# A nanobody against a halobacterial nucleotidyltransferase domain

The target was a nucleotidyltransferase domain-containing protein from Halobacteria, and the sequence used may be just one domain of it.

Target sequence: MRLSETNLRRLRDLCLEHYREEESNIRSIILYGGAAKNFVGDEHEPGDFDLNVFFSDQASISSTHGRPEIIGEYDDLEVEVMRNRVPDGMSVRQYVEAQDSKRWRRIREEPIVCIYPGIKRETWE

Starting nanobody: QVQLQESGGGLVQAGGSLRLSCAVSGIIFSIYSMYWYRQAPGKQRELVAIIGSLGRIAYADSAKGRFTISRDNTKNTVYLQMDNLKPEDTAVYYCNAVTDDDDYWGQGTQVTVSS

Predicted starting complex, target first:
Amino acid sequence: MRLSETNLRRLRDLCLEHYREEESNIRSIILYGGAAKNFVGDEHEPGDFDLNVFFSDQASISSTHGRPEIIGEYDDLEVEVMRNRVPDGMSVRQYVEAQDSKRWRRIREEPIVCIYPGIKRETWE
Amino acid sequence: QVQLQESGGGLVQAGGSLRLSCAVSGIIFSIYSMYWYRQAPGKQRELVAIIGSLGRIAYADSAKGRFTISRDNTKNTVYLQMDNLKPEDTAVYYCNAVTDDDDYWGQGTQVTVSS
């Protein structure tokens, strides 16, 4: 089944509720992996929902550079989050482009969808 | 065993300079981004600068124009050159490496900038 904008808004809302104590510090939420590929037209069926959440440096949440946090389920699939704190004066794009792990290189080479504050393809915020 | 060891901290007058070093062993240094963080008393640890394995660099506003991050892959070492230091730069400075599996931190080096 192909993901719709309604599905993406529901994923966004699940993520915002999970982090509601820090909602004012969320700069963007980015969908990647199989679900992002599905949304942009690939026939790939997602096995989970992969999110990068970017917080301002005012957030009291720590970054997760290695293993994602499982924050819940949507449509019986796990929703996994990597948390990232981005300092003032650094754009989310600059932050991401400086990351050189295998994971970050793969994420940058594959489709992404910003789902917060608005739904936009191929943008980090 | 992964080890990150910072050095080069100390006491310096405002307007002065320091160069921090972080020697890294136990990982394949050349393929990972390296980070400098700092933490002042009573504050959260904050990111200062990032350097990627291919030399892409990002700075926090607090570092722009005064600090320079660099790396030497032949010595498995990342550096932070700090110029025009201010009392508000007083903090413990940490180097950090993030691999695909784990997050590694040095023990930190104290930088104290007197007015």
């Amino acid at each position: 089944m192909r993901l719709s904008e309604t599905n993406l808004r529901r994923l966004r809302d699940l993520c915002l509720e999970h982090y509601r104590e820090e909602e004012s510090n969320i700069r963007s939420i980015i969908l990647y992996g199989g679900a992002a590929k599905n949304f942009v037209g690939d026939e790939h069926e997602p096995g989970d929902f992969d999110l990068n959440v970017f917080f301002s440096d005012q957030a009291s949440i720590s970054s997760t550079h290695g293993r994602p946090e499982i924050i819940g389920e949507y449509d019986d699939l796990e929703v996994e989050v990597m948390r990232n704190r981005v300092p003032d004066g650094m754009s989310v794009r600059q932050y991401v482009e400086a990351q050189d792990s295998k994971r970050w290189r793969r994420i940058r080479e594959e489709p992404i969808v910003c789902i917060y504050p608005g739904i936009k393809r191929e943008t980090w915020e | 065993q992964v080890q990150l060891q910072e050095s080069g901290g100390g006491l310096v007058q405002a307007g002065g300079s320091l160069r921090l070093s972080c020697a890294v062993s136990g990982i394949i240094f050349s393929i990972y981004s390296m980070y400098w963080y700092r933490q002042a008393p009573g504050k959260q640890r904050e990111l200062v600068a990032i350097i990627g394995s291919l030399g892409r660099i990002a700075y926090a506003d607090s570092a722009k124009g005064r600090f320079t991050i660099s790396r030497d892959n032949t010595k498995n070492t990342v550096y932070l050159q700090m110029d025009n230091l201010k009392p508000e730069d007083t903090a413990v400075y940490y180097c950090n490496a993030v691999t695909d599996d784990d997050d590694y931190w040095g023990q930190g080096t104290q930088v104290t900038v007197s007015s």

The site centred on target residues Q94 to R103, partly helix and partly loop, together with the P87–M90 loop and H65. At the start, the binder's CDR2 and nearby framework covered target P87, M90, Y95 and A98, CDR1 hydrogen-bonded around target Q99, and CDR3 reached target H65 and K102. Numbering is sequential along each chain and follows no antibody scheme.

All structures and binding outcomes here were computed, not measured. Each trial made replacements in the binder and was compared with the reference, the best design up to that point.

## CDR2 beside target A98 and D100

Trial 1 combined G52Q and Y59F, which left the predicted hold on the target far looser than the reference's. Binder G52 had only grazed target A98 and D100, and binder Y59 had grazed target M90. The variant had no reliable pose. Glutamine may have crowded a space that suited glycine, but neither replacement was tested alone.

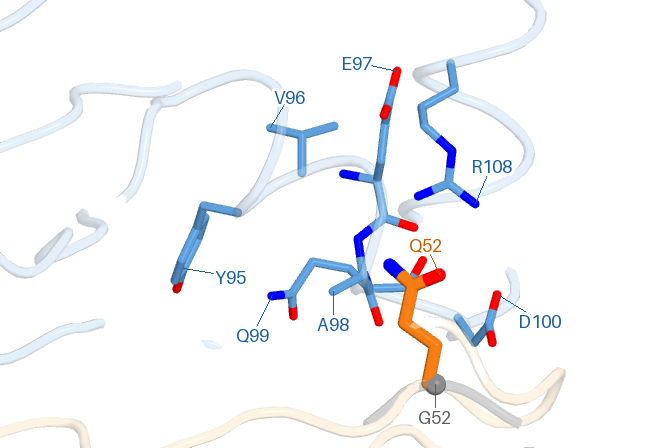
G52Q laid onto the earlier pose near target A98 and D100, with the old side chain gray, the new one orange and target residues blue. These views use one predicted model apiece and draw its polar contacts as dashes; the text counts only contacts that most of the models share.

Trial 2 swapped in G52L and D100P, and the binder ended up much weaker in prediction. It could not be placed with confidence. Leucine again added bulk at binder position 52, while proline stiffened CDR3 where binder D100 had rested on target K102. Either could have been responsible.

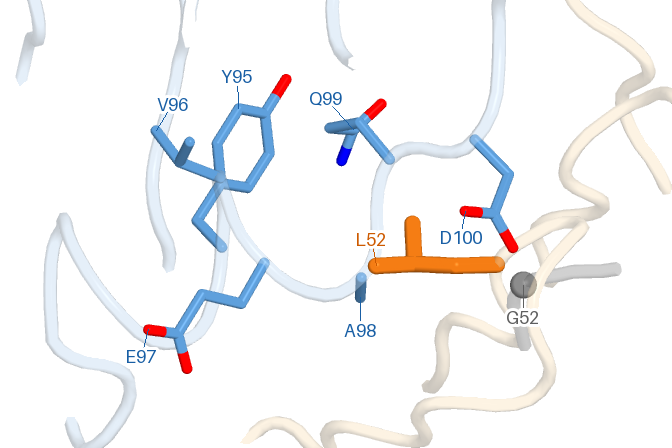
G52L laid onto the earlier pose, beside target A98, Q99 and D100.

Where S53Y was made, in trial 3, predicted affinity slipped. Binder S53 had sat against target D100 and hydrogen-bonded to it through both backbone and side chain. No dependable pose emerged with tyrosine, whose hydroxyl probably lay too far out to take over the serine's role.

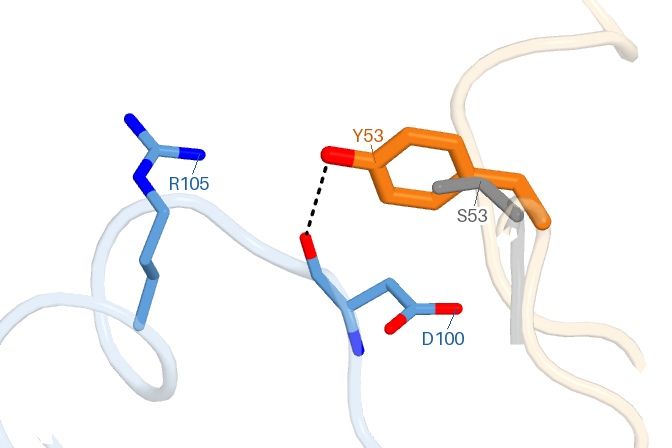
S53Y with target D100 and R105.

## CDR3 between target H65 and R103

In trial 4, D103S left the modelled hold tighter. Binder D103 had made no lasting contact, whereas serine lay against target H65 and hydrogen-bonded to it, although binder V98 lost its own contact with that histidine. A small neutral hydroxyl apparently suited the imidazole ring's surroundings better than a carboxylate. This design became the reference.

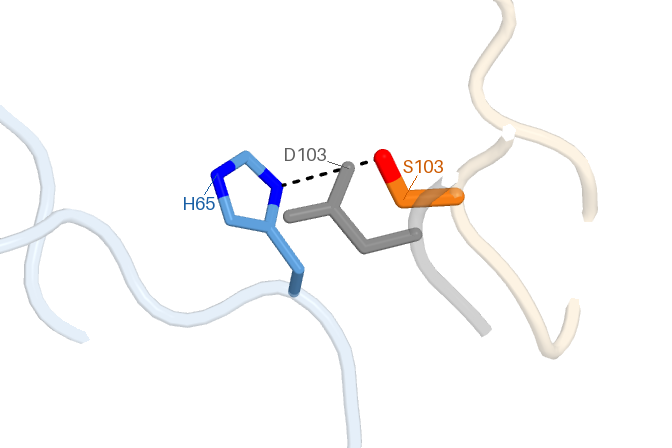
D103S beside target H65.

With Y32P and D100P swapped in for trial 5, the binder was predicted to be far weaker. Binder Y32 had only brushed target S101, but binder D100 had lain on target K102 and hydrogen-bonded to its backbone. The variant's placement was uncertain. Prolines in both CDR1 and CDR3 may have distorted the loops, besides removing the aspartate.

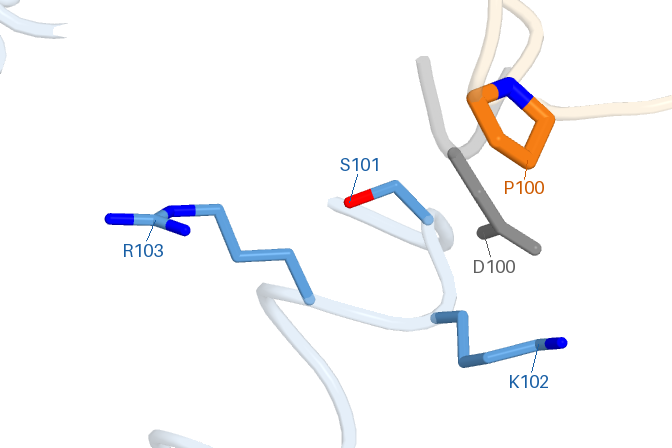
D100P near target S101, K102 and R103.

Where Y59L and V98Q were made, in trial 6, computed affinity climbed. Binder L59 skimmed target G89 and M90 just as the tyrosine had. Binder V98 had hardly reached target S101, while glutamine settled against target H65 and hydrogen-bonded to it. Binder D100 also gained hydrogen bonds to target S101 and R103, though binder S33 lost one to target D100. The contacts pointed toward the glutamine without separating the two replacements, and both entered the reference.

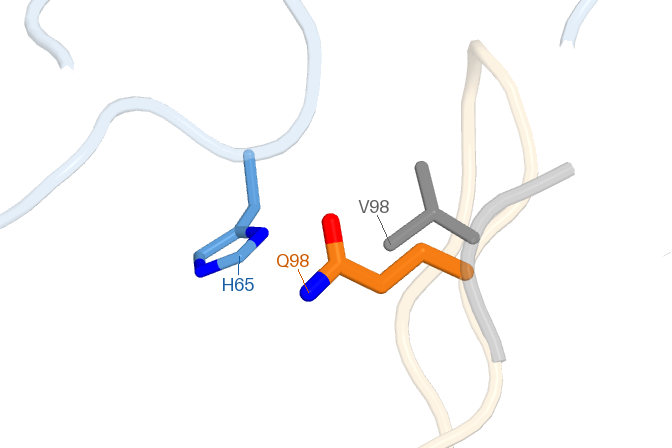
V98Q beside target H65.

## The centre of the interface

Trial 7 paired S33K with Q98L and left the predicted hold much looser. Binder S33, in CDR1, had hydrogen-bonded to the backbone of target A98 and D100, and binder Q98 to target H65. No trustworthy pose remained. Lysine was plausibly too long for so close an approach to the backbone, and leucine's side chain could not form hydrogen bonds.

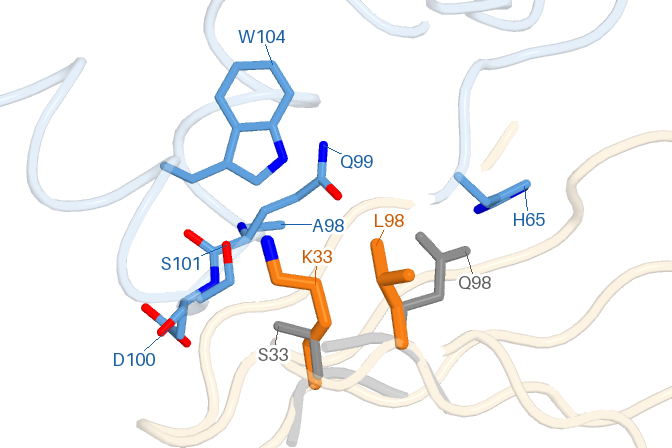
S33K and Q98L laid onto the earlier pose, with target H65, A98 and D100.

Swapping in S53Q and D100A for trial 8 gave a far weaker predicted binder, with no settled pose. The pair altered two polar anchors at once: binder S53 on target D100, and binder D100 on target S101 to R103. Alanine gave up the carboxylate and glutamine may have overshot its partner, but their shares of the loss were unknown.

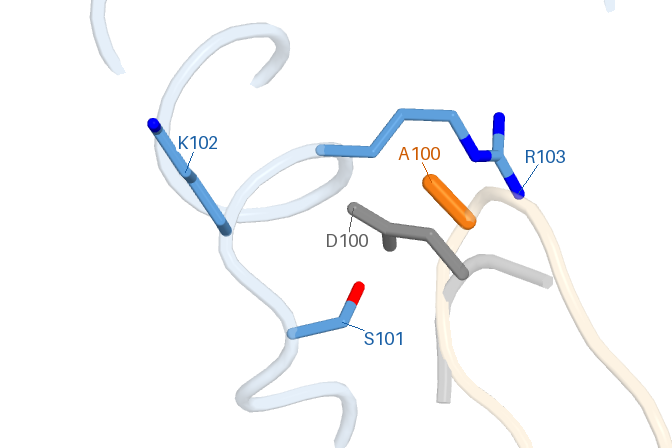
D100A near target S101, K102 and R103.

Where I50Y and L59F were made, in trial 9, modelled affinity dropped sharply. Binder I50 had nestled against target Y95 and A98, while binder L59 was marginal. The complex could not be modelled reliably. An aromatic ring had been accommodated at position 59 in the starting design, so crowding at 50 seemed the likelier cause.

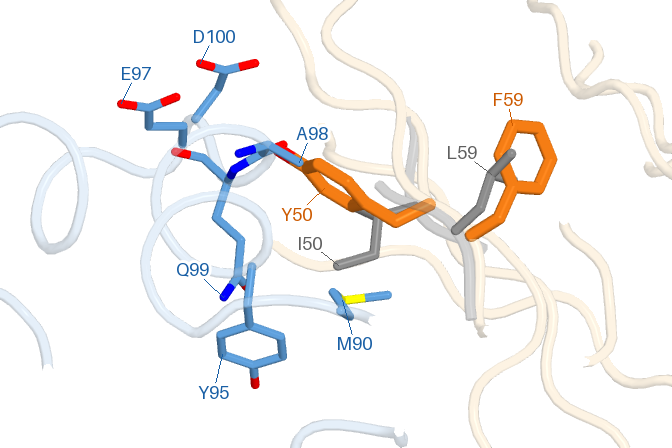
I50Y and L59F laid onto the earlier pose, near target M90, Y95 and A98.

In trial 10, A58S alone left the expected hold far looser. Binder A58, in CDR2, had fitted against target M90 and Q94, and the serine variant lacked a credible pose. That one added hydroxyl cost so much suggested a snug, nonpolar contact with little tolerance for a polar group.

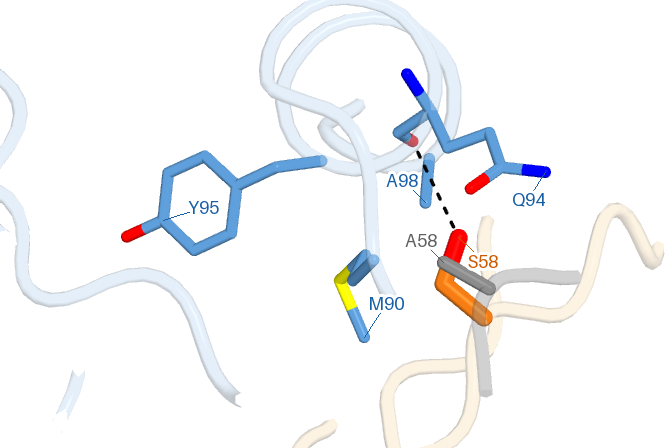
A58S among target M90, Q94, Y95 and A98.

With S53N swapped in for trial 11, the binder came out weaker in prediction. Asparagine only grazed target D100 and S101, forfeiting the serine's hydrogen bonds. Binder L54 and R56 picked up contacts, including a salt bridge from R56 to target D100. However, binder S33 lost its bonds to the target backbone, and binder Y35 no longer lay against target Q99. Even a modestly larger residue seemed to unseat neighbouring CDR1.

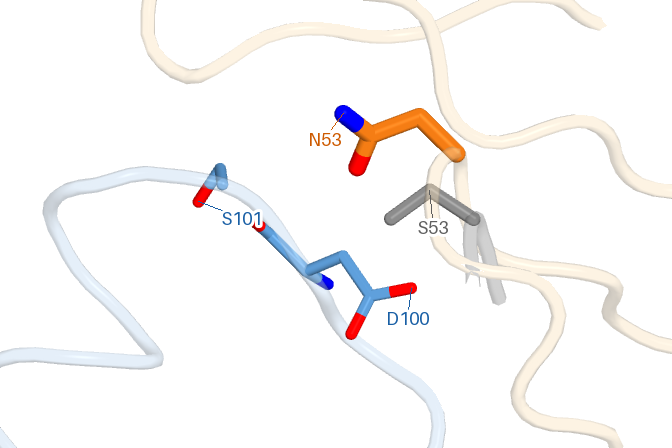
S53N beside target D100 and S101.

## The CDR2 and CDR3 contact surfaces

Where L59N and D100W were made, in trial 12, predicted affinity fell steeply and the pose became unreliable. Binder L59 had little contact to lose. Binder D100 had hydrogen-bonded to target S101 and R103 and lain against target K102 and R103. Tryptophan was probably a poor match for that polar, basic stretch, though the asparagine could have contributed.

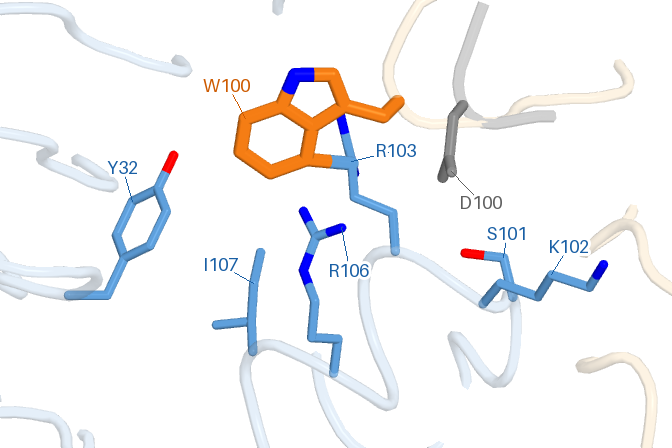
D100W near target S101, K102, R103 and R106.

Trial 13 brought R56H and D100H, leaving the computed hold much looser. Binder R56 had formed a salt bridge with target E97, and binder D100 had been engaged with target S101 to R103. The variant had no well-defined position. Largely neutral histidines would have given up complementary charges on both sides of the interface.

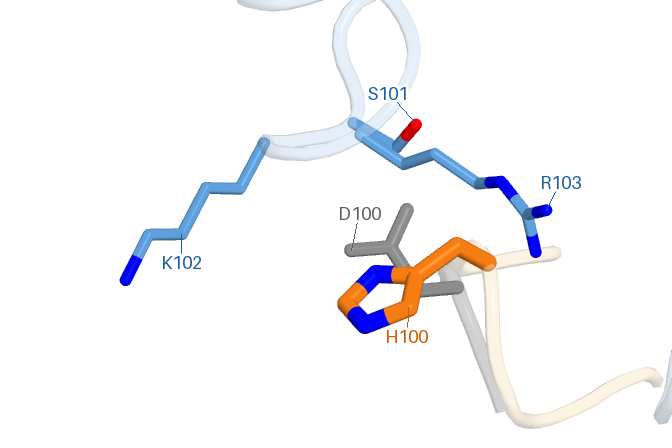
D100H near target S101, K102 and R103.

Trial 14 swapped in I51V and R56N, and the design was predicted to bind much like the reference, which was kept. Binder V51 brushed target A98 as the isoleucine had. Binder N56 traded the salt bridge with target E97 for a hydrogen bond to that residue's backbone. The bridge therefore looked dispensable, casting more suspicion on D100H in the previous trial.

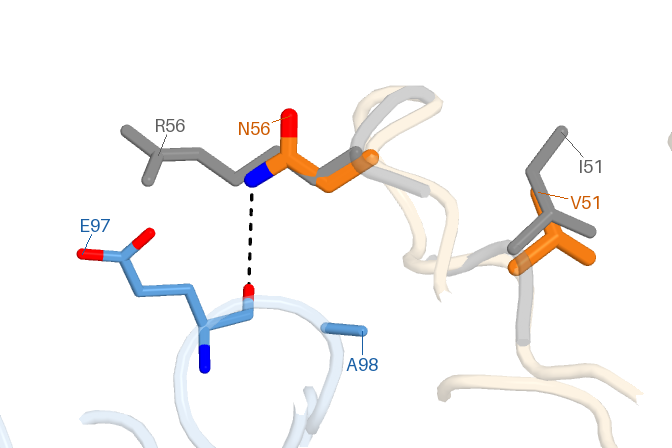
R56N and I51V with target E97 and A98.

Where Q98I was made, in trial 15, expected affinity declined. Isoleucine made only glancing contact with target H65 and S101, so the glutamine's hydrogen bond to H65 disappeared. Binder D100 also lost the bonds to target S101 and R103 that had appeared in trial 6. This single replacement supported the idea that glutamine both engaged the histidine and helped position CDR3.

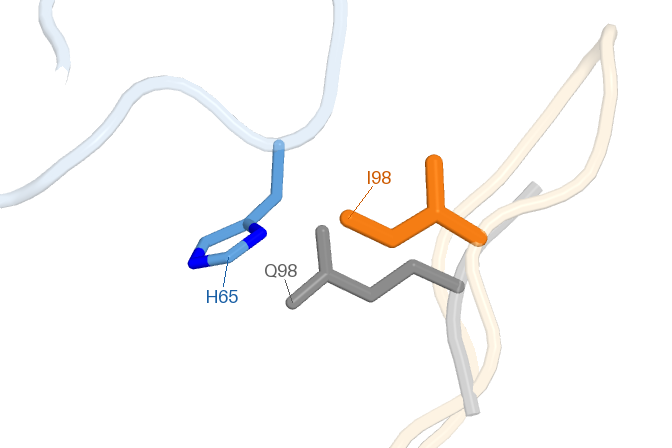
Q98I beside target H65.

In trial 16, S53K left the predicted hold far looser, with no convincing pose. A lysine facing target D100 might have offered a salt bridge in place of the serine's hydrogen bonds. As with tyrosine and asparagine, the larger side chain did worse, suggesting that close fit mattered more here than charge.

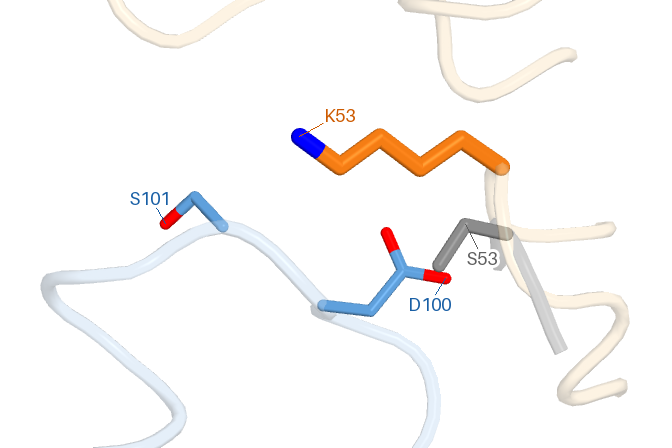
S53K beside target D100 and S101.

Swapping in I51W and D101H for trial 17 produced a much weaker modelled binder that could not be firmly placed. Binder I51 had only skimmed target A98, and binder D101 had skimmed target G66 and R103, so the old contacts did not explain the loss. Tryptophan may have disturbed the base of CDR2.

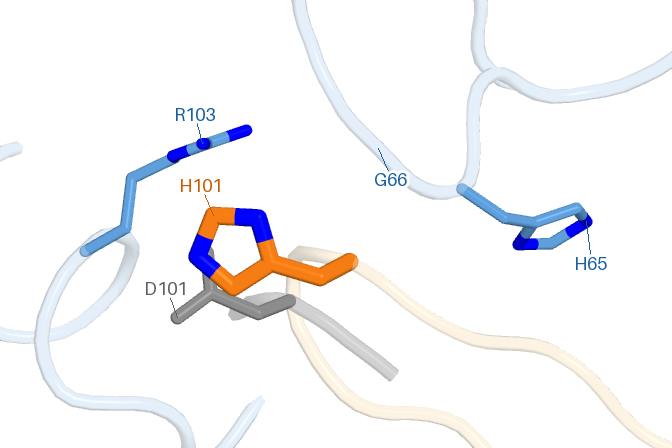
D101H near target H65, G66 and R103.

Where I50L and G52E were made, in trial 18, predicted affinity fell a long way, and the binding geometry was left uncertain. Leucine changed the shape of the side chain that had lain on target Y95 and A98. Glutamate put bulk and negative charge where binder G52 had approached target A98 and the acidic D100. This echoed the earlier glycine replacements, but I50L could not be excluded.

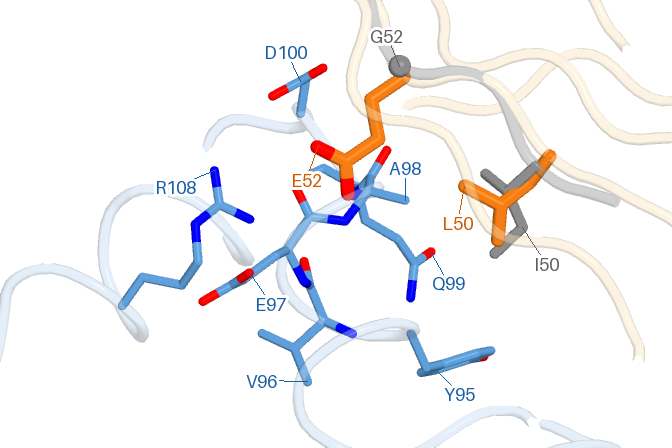
I50L and G52E laid onto the earlier pose, near target Y95, A98 and D100.

Trial 19 combined T99D and D101T, which left the predicted hold tighter. Binder T99 had had no consistent partner, and the aspartate just reached target S101. Binder position 101 went from brushing target G66 and R103 to brushing target H65 and G66. Such light contacts did not account for the gain, although moving the negative charge along CDR3 may have suited the basic stretch nearby. Both replacements were kept.

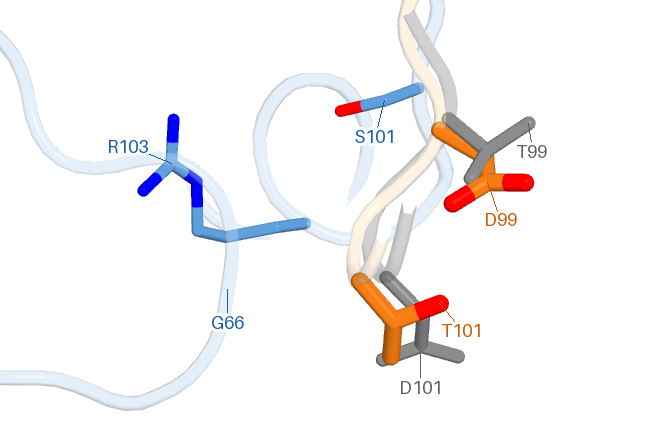
D101T and T99D near target G66, S101 and R103.

## What this target favored

The best design was that of trial 19, carrying Y59L, V98Q, T99D, D101T and D103S. It was predicted to bind far better than the start, with a confidently modelled interface.

Final nanobody: QVQLQESGGGLVQAGGSLRLSCAVSGIIFSIYSMYWYRQAPGKQRELVAIIGSLGRIALADSAKGRFTISRDNTKNTVYLQMDNLKPEDTAVYYCNAQDDTDSYWGQGTQVTVSS

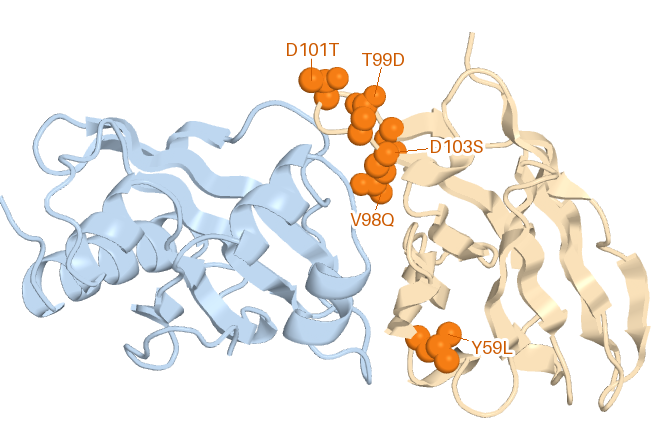
The whole final complex, with the target pale blue, the binder pale orange and the side chains that differ from the start as orange spheres.

The predictions favored keeping a compact nonpolar core: binder L47, I50, A58 and A60 over the patch formed by target P87, M90, Y95 and A98. Around it, binder S33 and S53 bonded to target A98 and D100, and binder Y35 to target Q99. Framework residues Q44, D61 and K64 bonded to the target backbone, but were never varied.

In CDR3, the predictions favored polar side chains: glutamine at 98 and serine at 103 against target H65, aspartate at 100 against target S101 to R103, and the D99 and T101 pair. Binder positions 51, 56 and 59 accepted some change, with valine, asparagine and leucine respectively.

The clearest things to avoid, each tested alone, were a larger residue at binder position 53, serine at 58 and isoleucine at 98. Every variant that replaced binder G52, I50 or D100 was also predicted to bind far worse. Those always carried a second replacement, so keeping these residues was the cautious reading.